# Minibinder substitutions against a Xanthomonadales dioxygenase-domain protein

The target was an intradiol ring-cleavage dioxygenases domain-containing protein from Xanthomonadales.

Target sequence: MPRLAYPSFIPAFCFNQAMALWLFLAGAPAAAATPIVGLPCEDCEVPLIGLPANPPSTAQLAPEGEPGQALRLTGRFLDAAGHPRGGVIVYAHQTDQSGIYPGERSNRDPGIRRHGRLRAWATSDAEGRYTFLTVRPGSYPGTTMPQHIHLYVIEPGCALYYIDDVLFRDDPHLTPAAARKADQGRGGSGIVTPRRIGSGWLAQRDIMLGRNIPGYPSCTP

Starting binder sequence: MVNRFRKLSREEFEEEKKRDGASFKYFLKLPEEEFKKEYEPVKPLLSPVNPEFLEAFYEFKFKR

In silico complex, binder last:
């Protein structure tokens, strides 16, 4: 009979049982998680504004006829084991070819006011693939800022976070130093090598779910 | 489990809105009918904590 274990039972069990239960319950800080995984940001709700009920796996990020160099941006969502994940939403927004987030004079859509009209959602298909049909974005006028496309990921019922912007290896503004600074690894690298396809471009940006995302809760299907 | 956001006073609600509401500035400004229309489709996409936060702020804005 471990009656001599009574002192260790008392410190670990009787006294610390209430304290341990309190500390255990208080130590469940997952209940205090922020609304947006990764960090607070002023516009992180914008991917939720105007979100279609069933975003397609191929979406028009720029409408047909948008001025610029045509770009097909595609990729797969991959989990930590490298398996493709369907049913994940990616939201993108970008400048037009002149480097401006274009609005419309009379536009009442608050998502367009904040992120411009070149914004869209795609849902990965059963093979984990998403595609945006767009144009290459312009750099901000009068700057050395590289061309970029902003990306946010929505894992339904689990997480919403931004990932590294899409950046283009052939962009003269994307110097080796700028590339090292931009590569934060959120969702994997966003730096892509565009390939000429006819008169347009093809680029691939695979998304590693949860990679380098602070507070990521390990989403599972 | 009790949604602790529902127990806020008016003054506490305004302070919480300043700190946490910056991530939801758009949703927290909607009129009630528009909030219902815009929130219901996104509710299943949010983490468990986000629904409690938004629902409490919605109730506080329109019912207190």
């Amino acid at each position: 009979m471990p009656r001599l274990a009574y002192p260790s039972f008392i410190p670990a069990f009787c006294f610390n049982q209430a304290m341990a239960l309190w500390l255990f319950l208080a130590g469940a800080p997952a209940a205090a998680a922020t609304p947006i995984v990764g960090l607070p940001c002023e516009d992180c709700e914008v991917p939720l504004i105007g979100l279609p009920a069933n975003p397609p796996s191929t979406a028009q990020l720029a409408p047909e006829g948008e001025p610029g160099q045509a770009l097909r941006l595609t990729g797969r969502f991959l989990d930590a084991a490298g398996h493709p994940r369907g049913g994940v939403i990616v939201y993108a927004h970008q400048t037009d070819q002149s480097g401006i987030y274009p609005g419309e004079r009379s536009n009442r859509d608050p998502g367009i006011r904040r992120h411009g009209r070149l914004r869209a959602w795609a849902t990965s298909d059963a093979e984990g693939r998403y595609t945006f049909l767009t144009v290459r974005p312009g750099s901000y006028p009068g700057t050395t800022m590289p061309q970029h496309i902003h990306l946010y990921v929505i894992e339904p019922g689990c997480a919403l976070y931004y990932i590294d912007d899409v950046l283009f290896r052939d962009d003269p503004h994307l110097t080796p130093a700028a590339a090292r600074k931009a590569d934060q690894g959120r969702g994997g690298s966003g730096i892509v090598t565009p390939r000429r396809i006819g008169s347009g471009w093809l680029a691939q940006r695979d998304i590693m779910l949860g990679r380098n995302i602070p507070g990521y809760p390990s989403c599972t299907p | 489990m009790v949604n602790r956001f529902r127990k806020l006073s008016r003054e506490e609600f305004e302070e919480e809105k300043k700190r946490d509401g910056a991530s939801f500035k758009y949703f927290l400004k909607l009129p009630e009918e528009e909030f219902k229309k815009e929130y219901e489709p996104v509710k299943p996409l949010l983490s468990p904590v986000n629904p409690e936060f938004l629902e409490a702020f919605y109730e506080f804005k329109f019912k207190r």

All complexes of target and binder were computer models, so the binding outcomes drawn from them are predictions rather than measurements.

## F27Y, L45F and N50S

The first candidate changed three residues of the starting binder, the initial parent sequence. Phe27 lay against target Glu45 and Leu48, Leu45 met target Leu51, Ile89 and Pro156, and Asn50 hydrogen-bonded to the backbone of target Pro35.

Predicted binding was weaker, and the substitutions were dropped. The candidate could not be placed reliably, and no single change could be blamed.

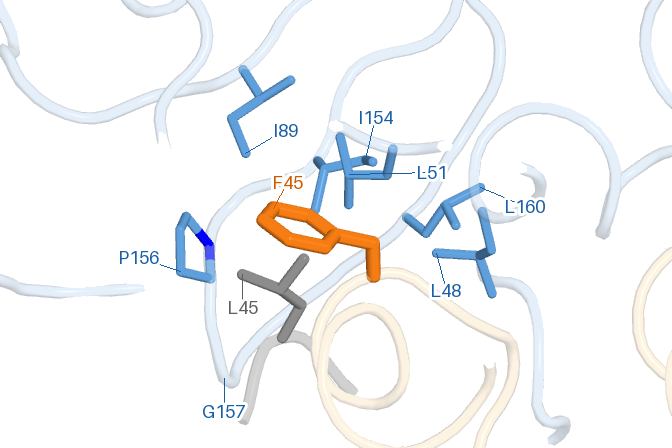
L45F overlaid on the parent pose near target Leu51, Ile89 and Pro156, with the old side chain gray, the new one orange and target residues blue. These views use one predicted model apiece and draw its polar contacts as dashes; the text counts only contacts that most of the models share.

## F27K

Lysine replaced binder Phe27, whose ring rested on target Glu45 and Leu48. This weakened predicted binding, so phenylalanine stayed. No dependable pose emerged, but a flexible, charged side chain probably covered Leu48 less well than the ring.

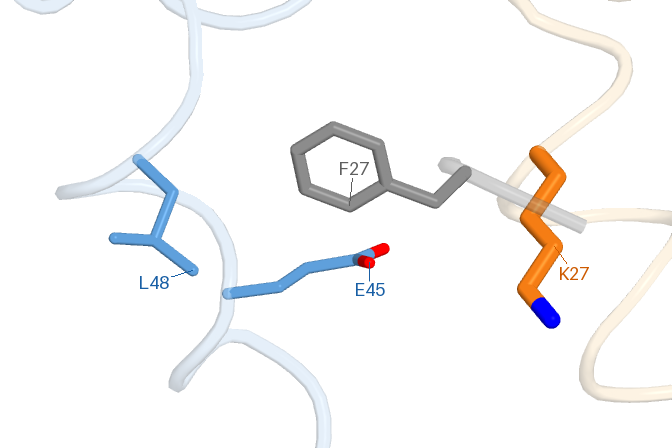
F27K overlaid on the parent pose beside target Glu45 and Leu48.

## A22I and E38R

In the binder, Ala22 of helix 1 grazed target Glu42, while Glu38 of helix 3 had no lasting contact. With isoleucine and arginine in their places, predicted binding was weaker and the parent sequence stood. The candidate's placement was uncertain, leaving the loss unexplained.

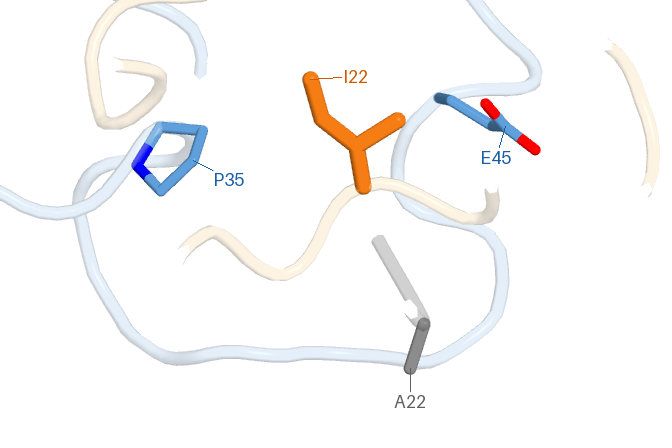
A22I overlaid on the parent pose near target Pro35 and Glu45.

## S23N

Binder Ser23, in helix 1, lightly touched target Cys41 and Glu45. Asparagine there gave weaker predicted binding and was not kept. The modeled complex did not settle, perhaps because the larger amide lacked room.

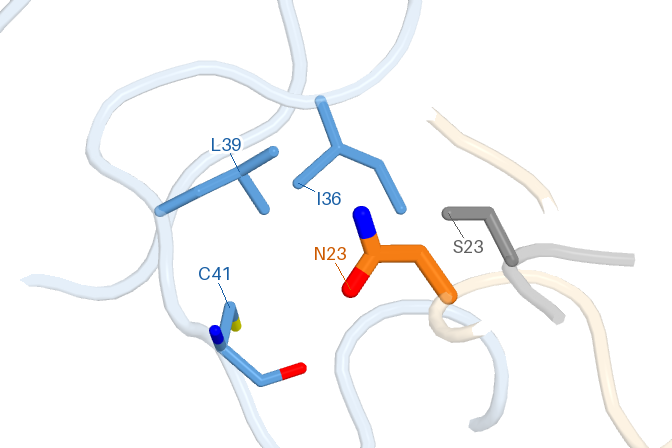
S23N with target Ile36, Leu39 and Cys41.

## P51R

Arginine replaced binder Pro51, a helix 4 residue with no steady hold on the target. Predicted binding was far stronger, and this candidate became the parent sequence.

Arg51 only brushed target Gly157, but the whole binder shifted, and its Phe24 and Asn50 left target Pro35. So faint a new contact did not explain the gain. Removing proline's backbone constraint may have let the binder seat differently.

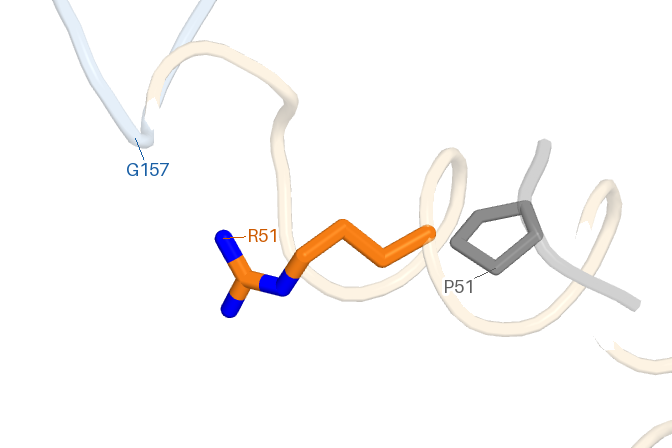
P51R beside target Gly157.

## P41R and N50L

Binder Pro41, in helix 3, had no consistent partner, and Asn50, in helix 4, just reached target Ile36. Changing them to arginine and leucine strengthened predicted binding, and both were carried forward.

Arg41 hydrogen-bonded to the backbone of target Leu48, while binder Leu50 and Phe53 settled against target Ile36. Binder Phe24 gained contact with target Glu45, although Lys25 lost its salt bridge to target Glu42. Either the new hydrogen bond or the nonpolar cover over Ile36 could have helped.

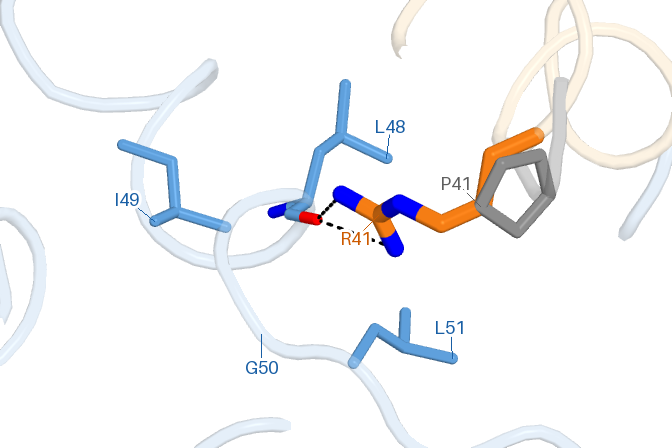
P41R with target Leu48, Ile49, Gly50 and Leu51.

## R4D and S23V

Binder Arg4, in a loop, leaned on target Thr34. Ser23 by now sat against target Leu39 and Cys41 and hydrogen-bonded to the Cys41 backbone. Aspartate and valine at these positions made predicted binding far weaker, and neither was kept.

Asp4 made no sustained contact, and Val23 met target Cys44, Glu45 and Leu48 in a shifted pose. Binder Asp20 lost target Ile36, and Phe24 and Lys25 lost interactions with target Glu45. Removing the serine hydroxyl plausibly contributed, though R4D could have too.

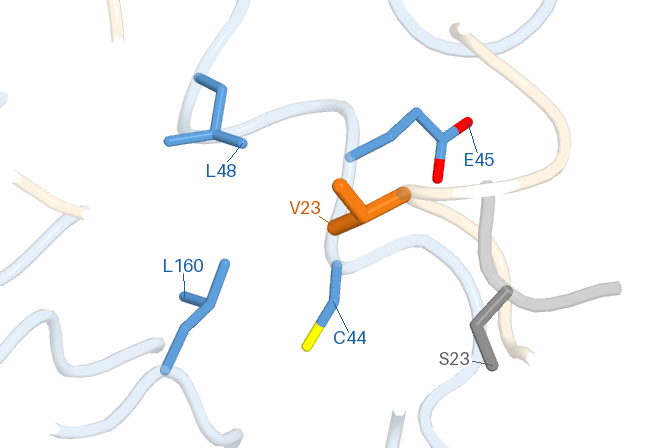
S23V near target Cys44, Glu45 and Leu48, with the parent binder overlaid on the new pose.

## R19A, D20Y and K25V

In binder helix 1, Arg19 skimmed target Ala32, and Asp20 lay against target Ile36 and Leu39. Lys25, in helix 2, hydrogen-bonded through its backbone to target Glu45. The candidate had stronger predicted binding and became the parent sequence.

Tyr20 spread across target Ala33, Thr34, Ile36, Leu39 and Pro40 and hydrogen-bonded to the Thr34 backbone. Ala19 made only faint contacts, and Val25 kept the backbone bond. Binder Glu16 gained hydrogen bonds to Thr34, while Leu50 loosened from Ile36. An aromatic ring probably suited this largely nonpolar loop better than a carboxylate, although D20Y was never tested alone.

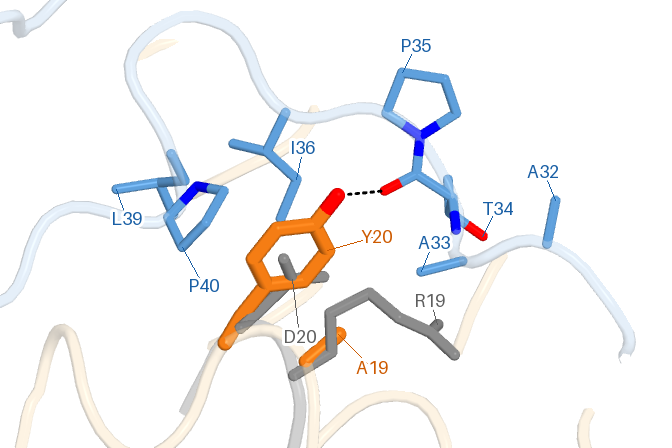
D20Y and R19A with target Ala32 through Ile36, Leu39 and Pro40.

## A22V and R41K

Binder Ala22 was still marginally touching target Glu42, while Arg41 now hydrogen-bonded to the backbones of target Leu48 and Leu51. Valine and lysine left predicted binding far weaker, and the parent sequence was retained.

No trustworthy pose resulted. Lysine kept the charge but may have been unable to span backbone carbonyls as arginine's broad guanidinium group did. Branched Val22 was also suspect, since it favors a helix less than alanine.

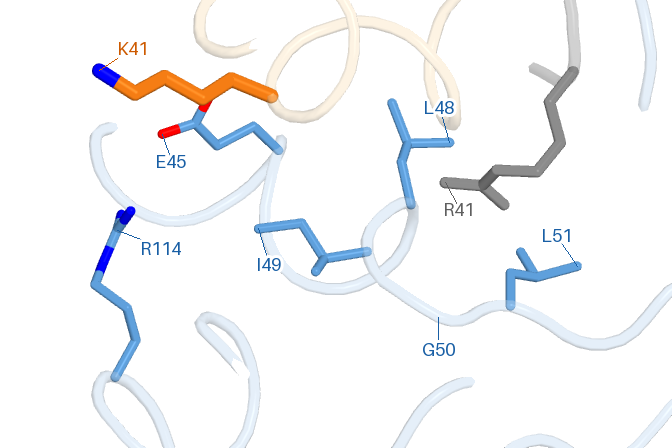
R41K overlaid on the parent pose near target Leu48 through Leu51.

## Y26R

Arginine replaced binder Tyr26, which rested on target Ile49 and Pro110 from helix 2 and bonded through its backbone to target Glu45. Far weaker predicted binding followed, so tyrosine stayed.

The candidate had no well-defined placement. A flat ring likely suited those nonpolar partners better than a charged chain, particularly with target Arg114 nearby.

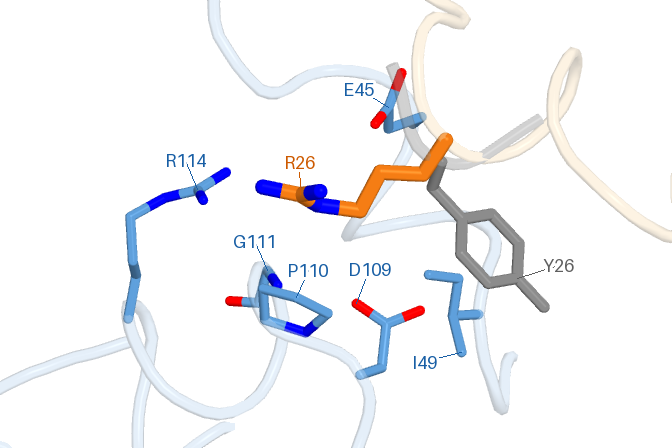
Y26R with target Glu45, Ile49, Pro110 and Arg114.

## R41K and L50F

This candidate put lysine at binder Arg41, the link to the target backbone at Leu48 and Leu51, and phenylalanine at Leu50, which grazed target Ile36 and Leu39. Predicted binding was much weaker, and both were discarded.

New contacts could not be assigned. Another loss involving lysine suggested that charge alone was insufficient at position 41, although the bulkier Phe50 may have shared responsibility.

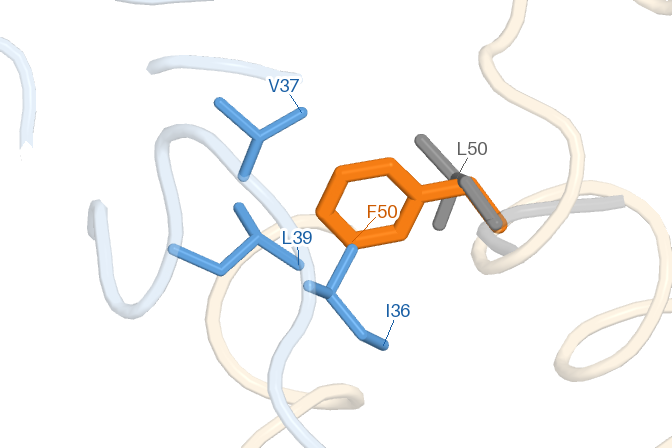
L50F overlaid on the parent pose near target Ile36, Val37 and Leu39.

## S23F, V25K and V49E

Binder Ser23 bonded to the backbone of target Cys41, Val25 bonded through its own backbone to target Glu45, and Val49, in helix 4, covered target Ile36. Together, the substitutions weakened predicted binding and were not adopted.

Phe23 reached target Ile36, Cys44 and Leu160. Lys25 kept the backbone bond and formed a salt bridge with target Glu42, while Glu49 merely brushed target Thr34. Binder Arg4, Phe5 and Glu16 lost interactions with Thr34. The additions apparently did not offset these losses and the removal of the serine bond and valine packing.

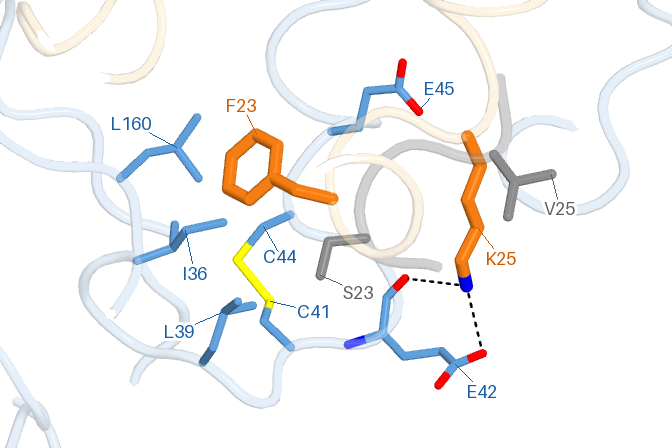
S23F and V25K with target Ile36, Cys41, Glu42, Cys44, Glu45 and Leu160.

## S23H and L50F

Histidine replaced binder Ser23, the partner of the target Cys41 backbone, and phenylalanine replaced Leu50 at the edge of target Ile36 and Leu39. Predicted binding came out far weaker, leaving the parent sequence unchanged. No reliable complex was obtained. Either ring might have crowded this target loop.

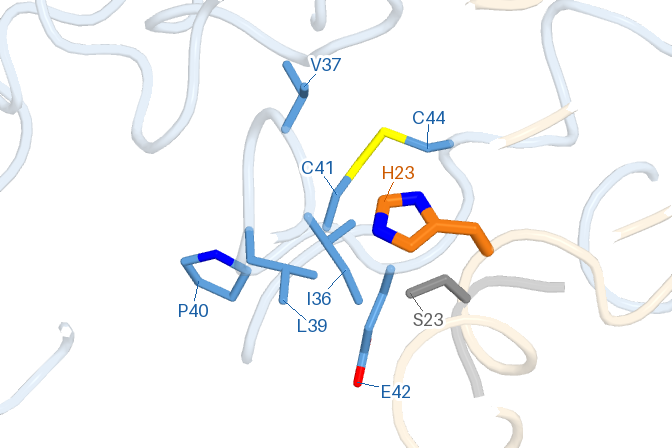
S23H with target Ile36, Leu39, Cys41 and Cys44.

## F5E, Y26F and L50A

Binder Phe5, in a loop, lay on target Thr34, Tyr26 met target Ile49 and Pro110, and Leu50 lightly touched target Ile36 and Leu39. With all three substituted, predicted binding was much weaker and the candidate was set aside.

Its pose was unresolved. Losing the Phe5 ring, the Tyr26 hydroxyl or the Leu50 bulk could each have mattered, so the result did not establish a need for the hydroxyl.

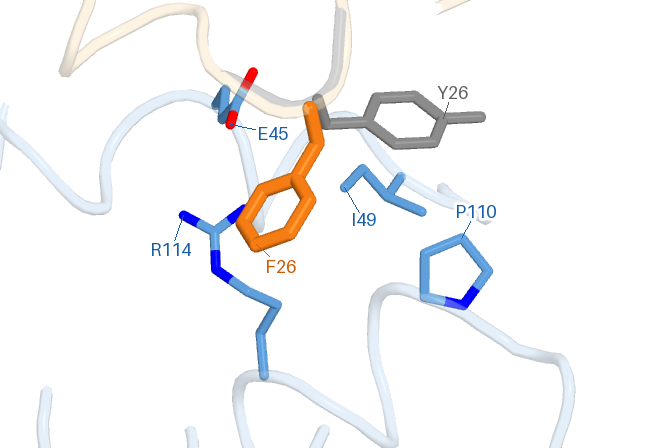
Y26F overlaid on the parent pose near target Glu45, Ile49, Pro110 and Arg114.

## A22Q, S23N and K37R

Binder Ala22 skimmed target Glu42, Ser23 bonded to the target Cys41 backbone, and Lys37, in helix 3, had no regular partner. The candidate's predicted binding was far weaker, and none of its substitutions was kept.

Gln22 met target Leu39 and Arg37 stayed unengaged. Asn23 made only glancing contacts, without the Cys41 bond. Binder Arg4 traded packing for a hydrogen bond at target Thr34, where Phe5 and Glu16 also lost interactions. Because S23N had been unfavorable alone, it was a likely contributor.

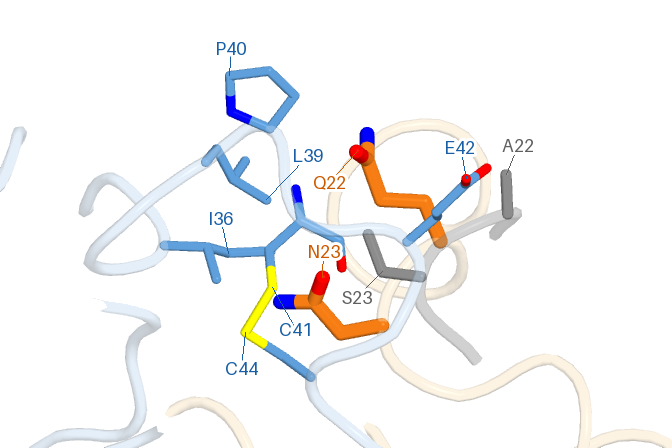
S23N and A22Q with target Ile36, Leu39, Cys41 and Glu42.

## V42I, L46N and S47T

Binder Val42, in helix 3, and Leu46, in the following loop, both pressed against target Leu48, while Ser47 touched target Cys158. Substituting them made predicted binding far weaker, and the parent sequence stood.

The candidate could not be positioned with confidence. Polar asparagine beside Leu48 was a plausible cause, though the added bulk at positions 42 and 47 could not be excluded.

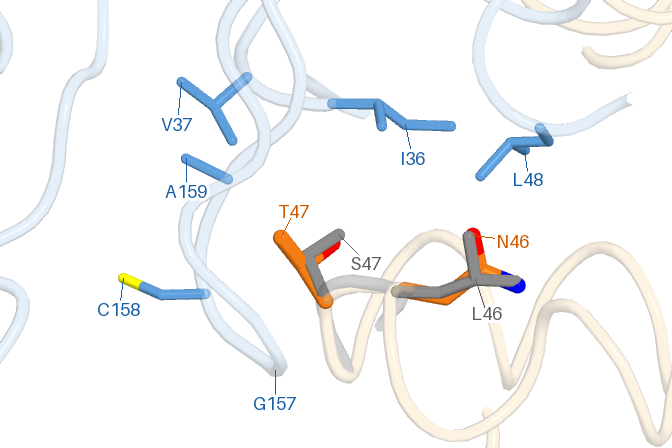
S47T and L46N overlaid on the parent pose near target Leu48, Gly157 and Cys158.

## The sequence with R19A, D20Y, K25V, P41R, N50L and P51R

The best candidate overall carried these six substitutions. Its predicted binding was far stronger than that of the starting binder, and its interface was modeled with confidence.

Final binder sequence: MVNRFRKLSREEFEEEKKAYGASFVYFLKLPEEEFKKEYERVKPLLSPVLREFLEAFYEFKFKR

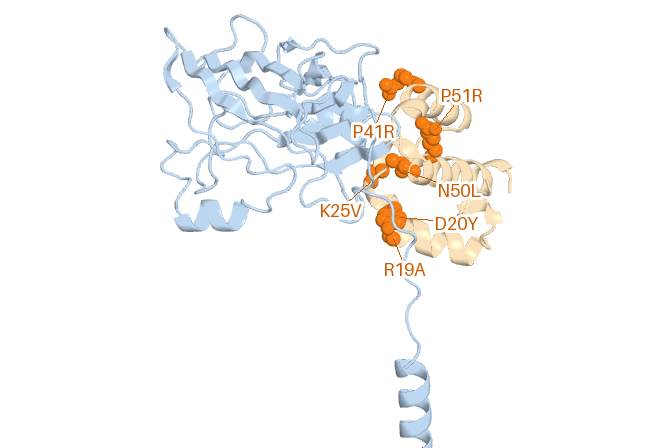
The whole final complex, with the target pale blue, the binder pale orange and side chains that differ from the start as orange spheres.

## What the predictions favored

Along the target loop from Ala33 to Cys41, the predictions favored nonpolar cover combined with hydrogen bonds. Binder Tyr20 supplied both, Val49 and Phe53 covered target Ile36, and Arg4, Phe5 and Glu16 gathered at target Thr34. Binder position 23 appeared to need a small hydrogen-bonding side chain, since every candidate with something larger than serine fared worse.

Around target Glu45, Leu48 and Ile49, the models favored aromatic residues at binder positions 24, 26 and 27, aliphatic ones at 42 and 46, and arginine at 41 to reach the target backbone. Binder Pro44 and Leu45 made backbone bonds to target Gly157, with the leucine side chain against target Leu51 and Pro156. Arginine was strongly preferred to proline at binder position 51 despite little direct contact.

The clearest changes to avoid in the binder were positively charged replacements for Tyr26 or Phe27 and enlargement of Ser23. Lysine at 41, larger residues at 22, phenylalanine at 50, and polar or acidic replacements at 4, 5, 46 and 49 were disfavored only in combinations, so those cautions were less certain. A salt bridge to target Glu42 appeared dispensable, and the predictions instead favored preserving backbone hydrogen bonds and close nonpolar packing.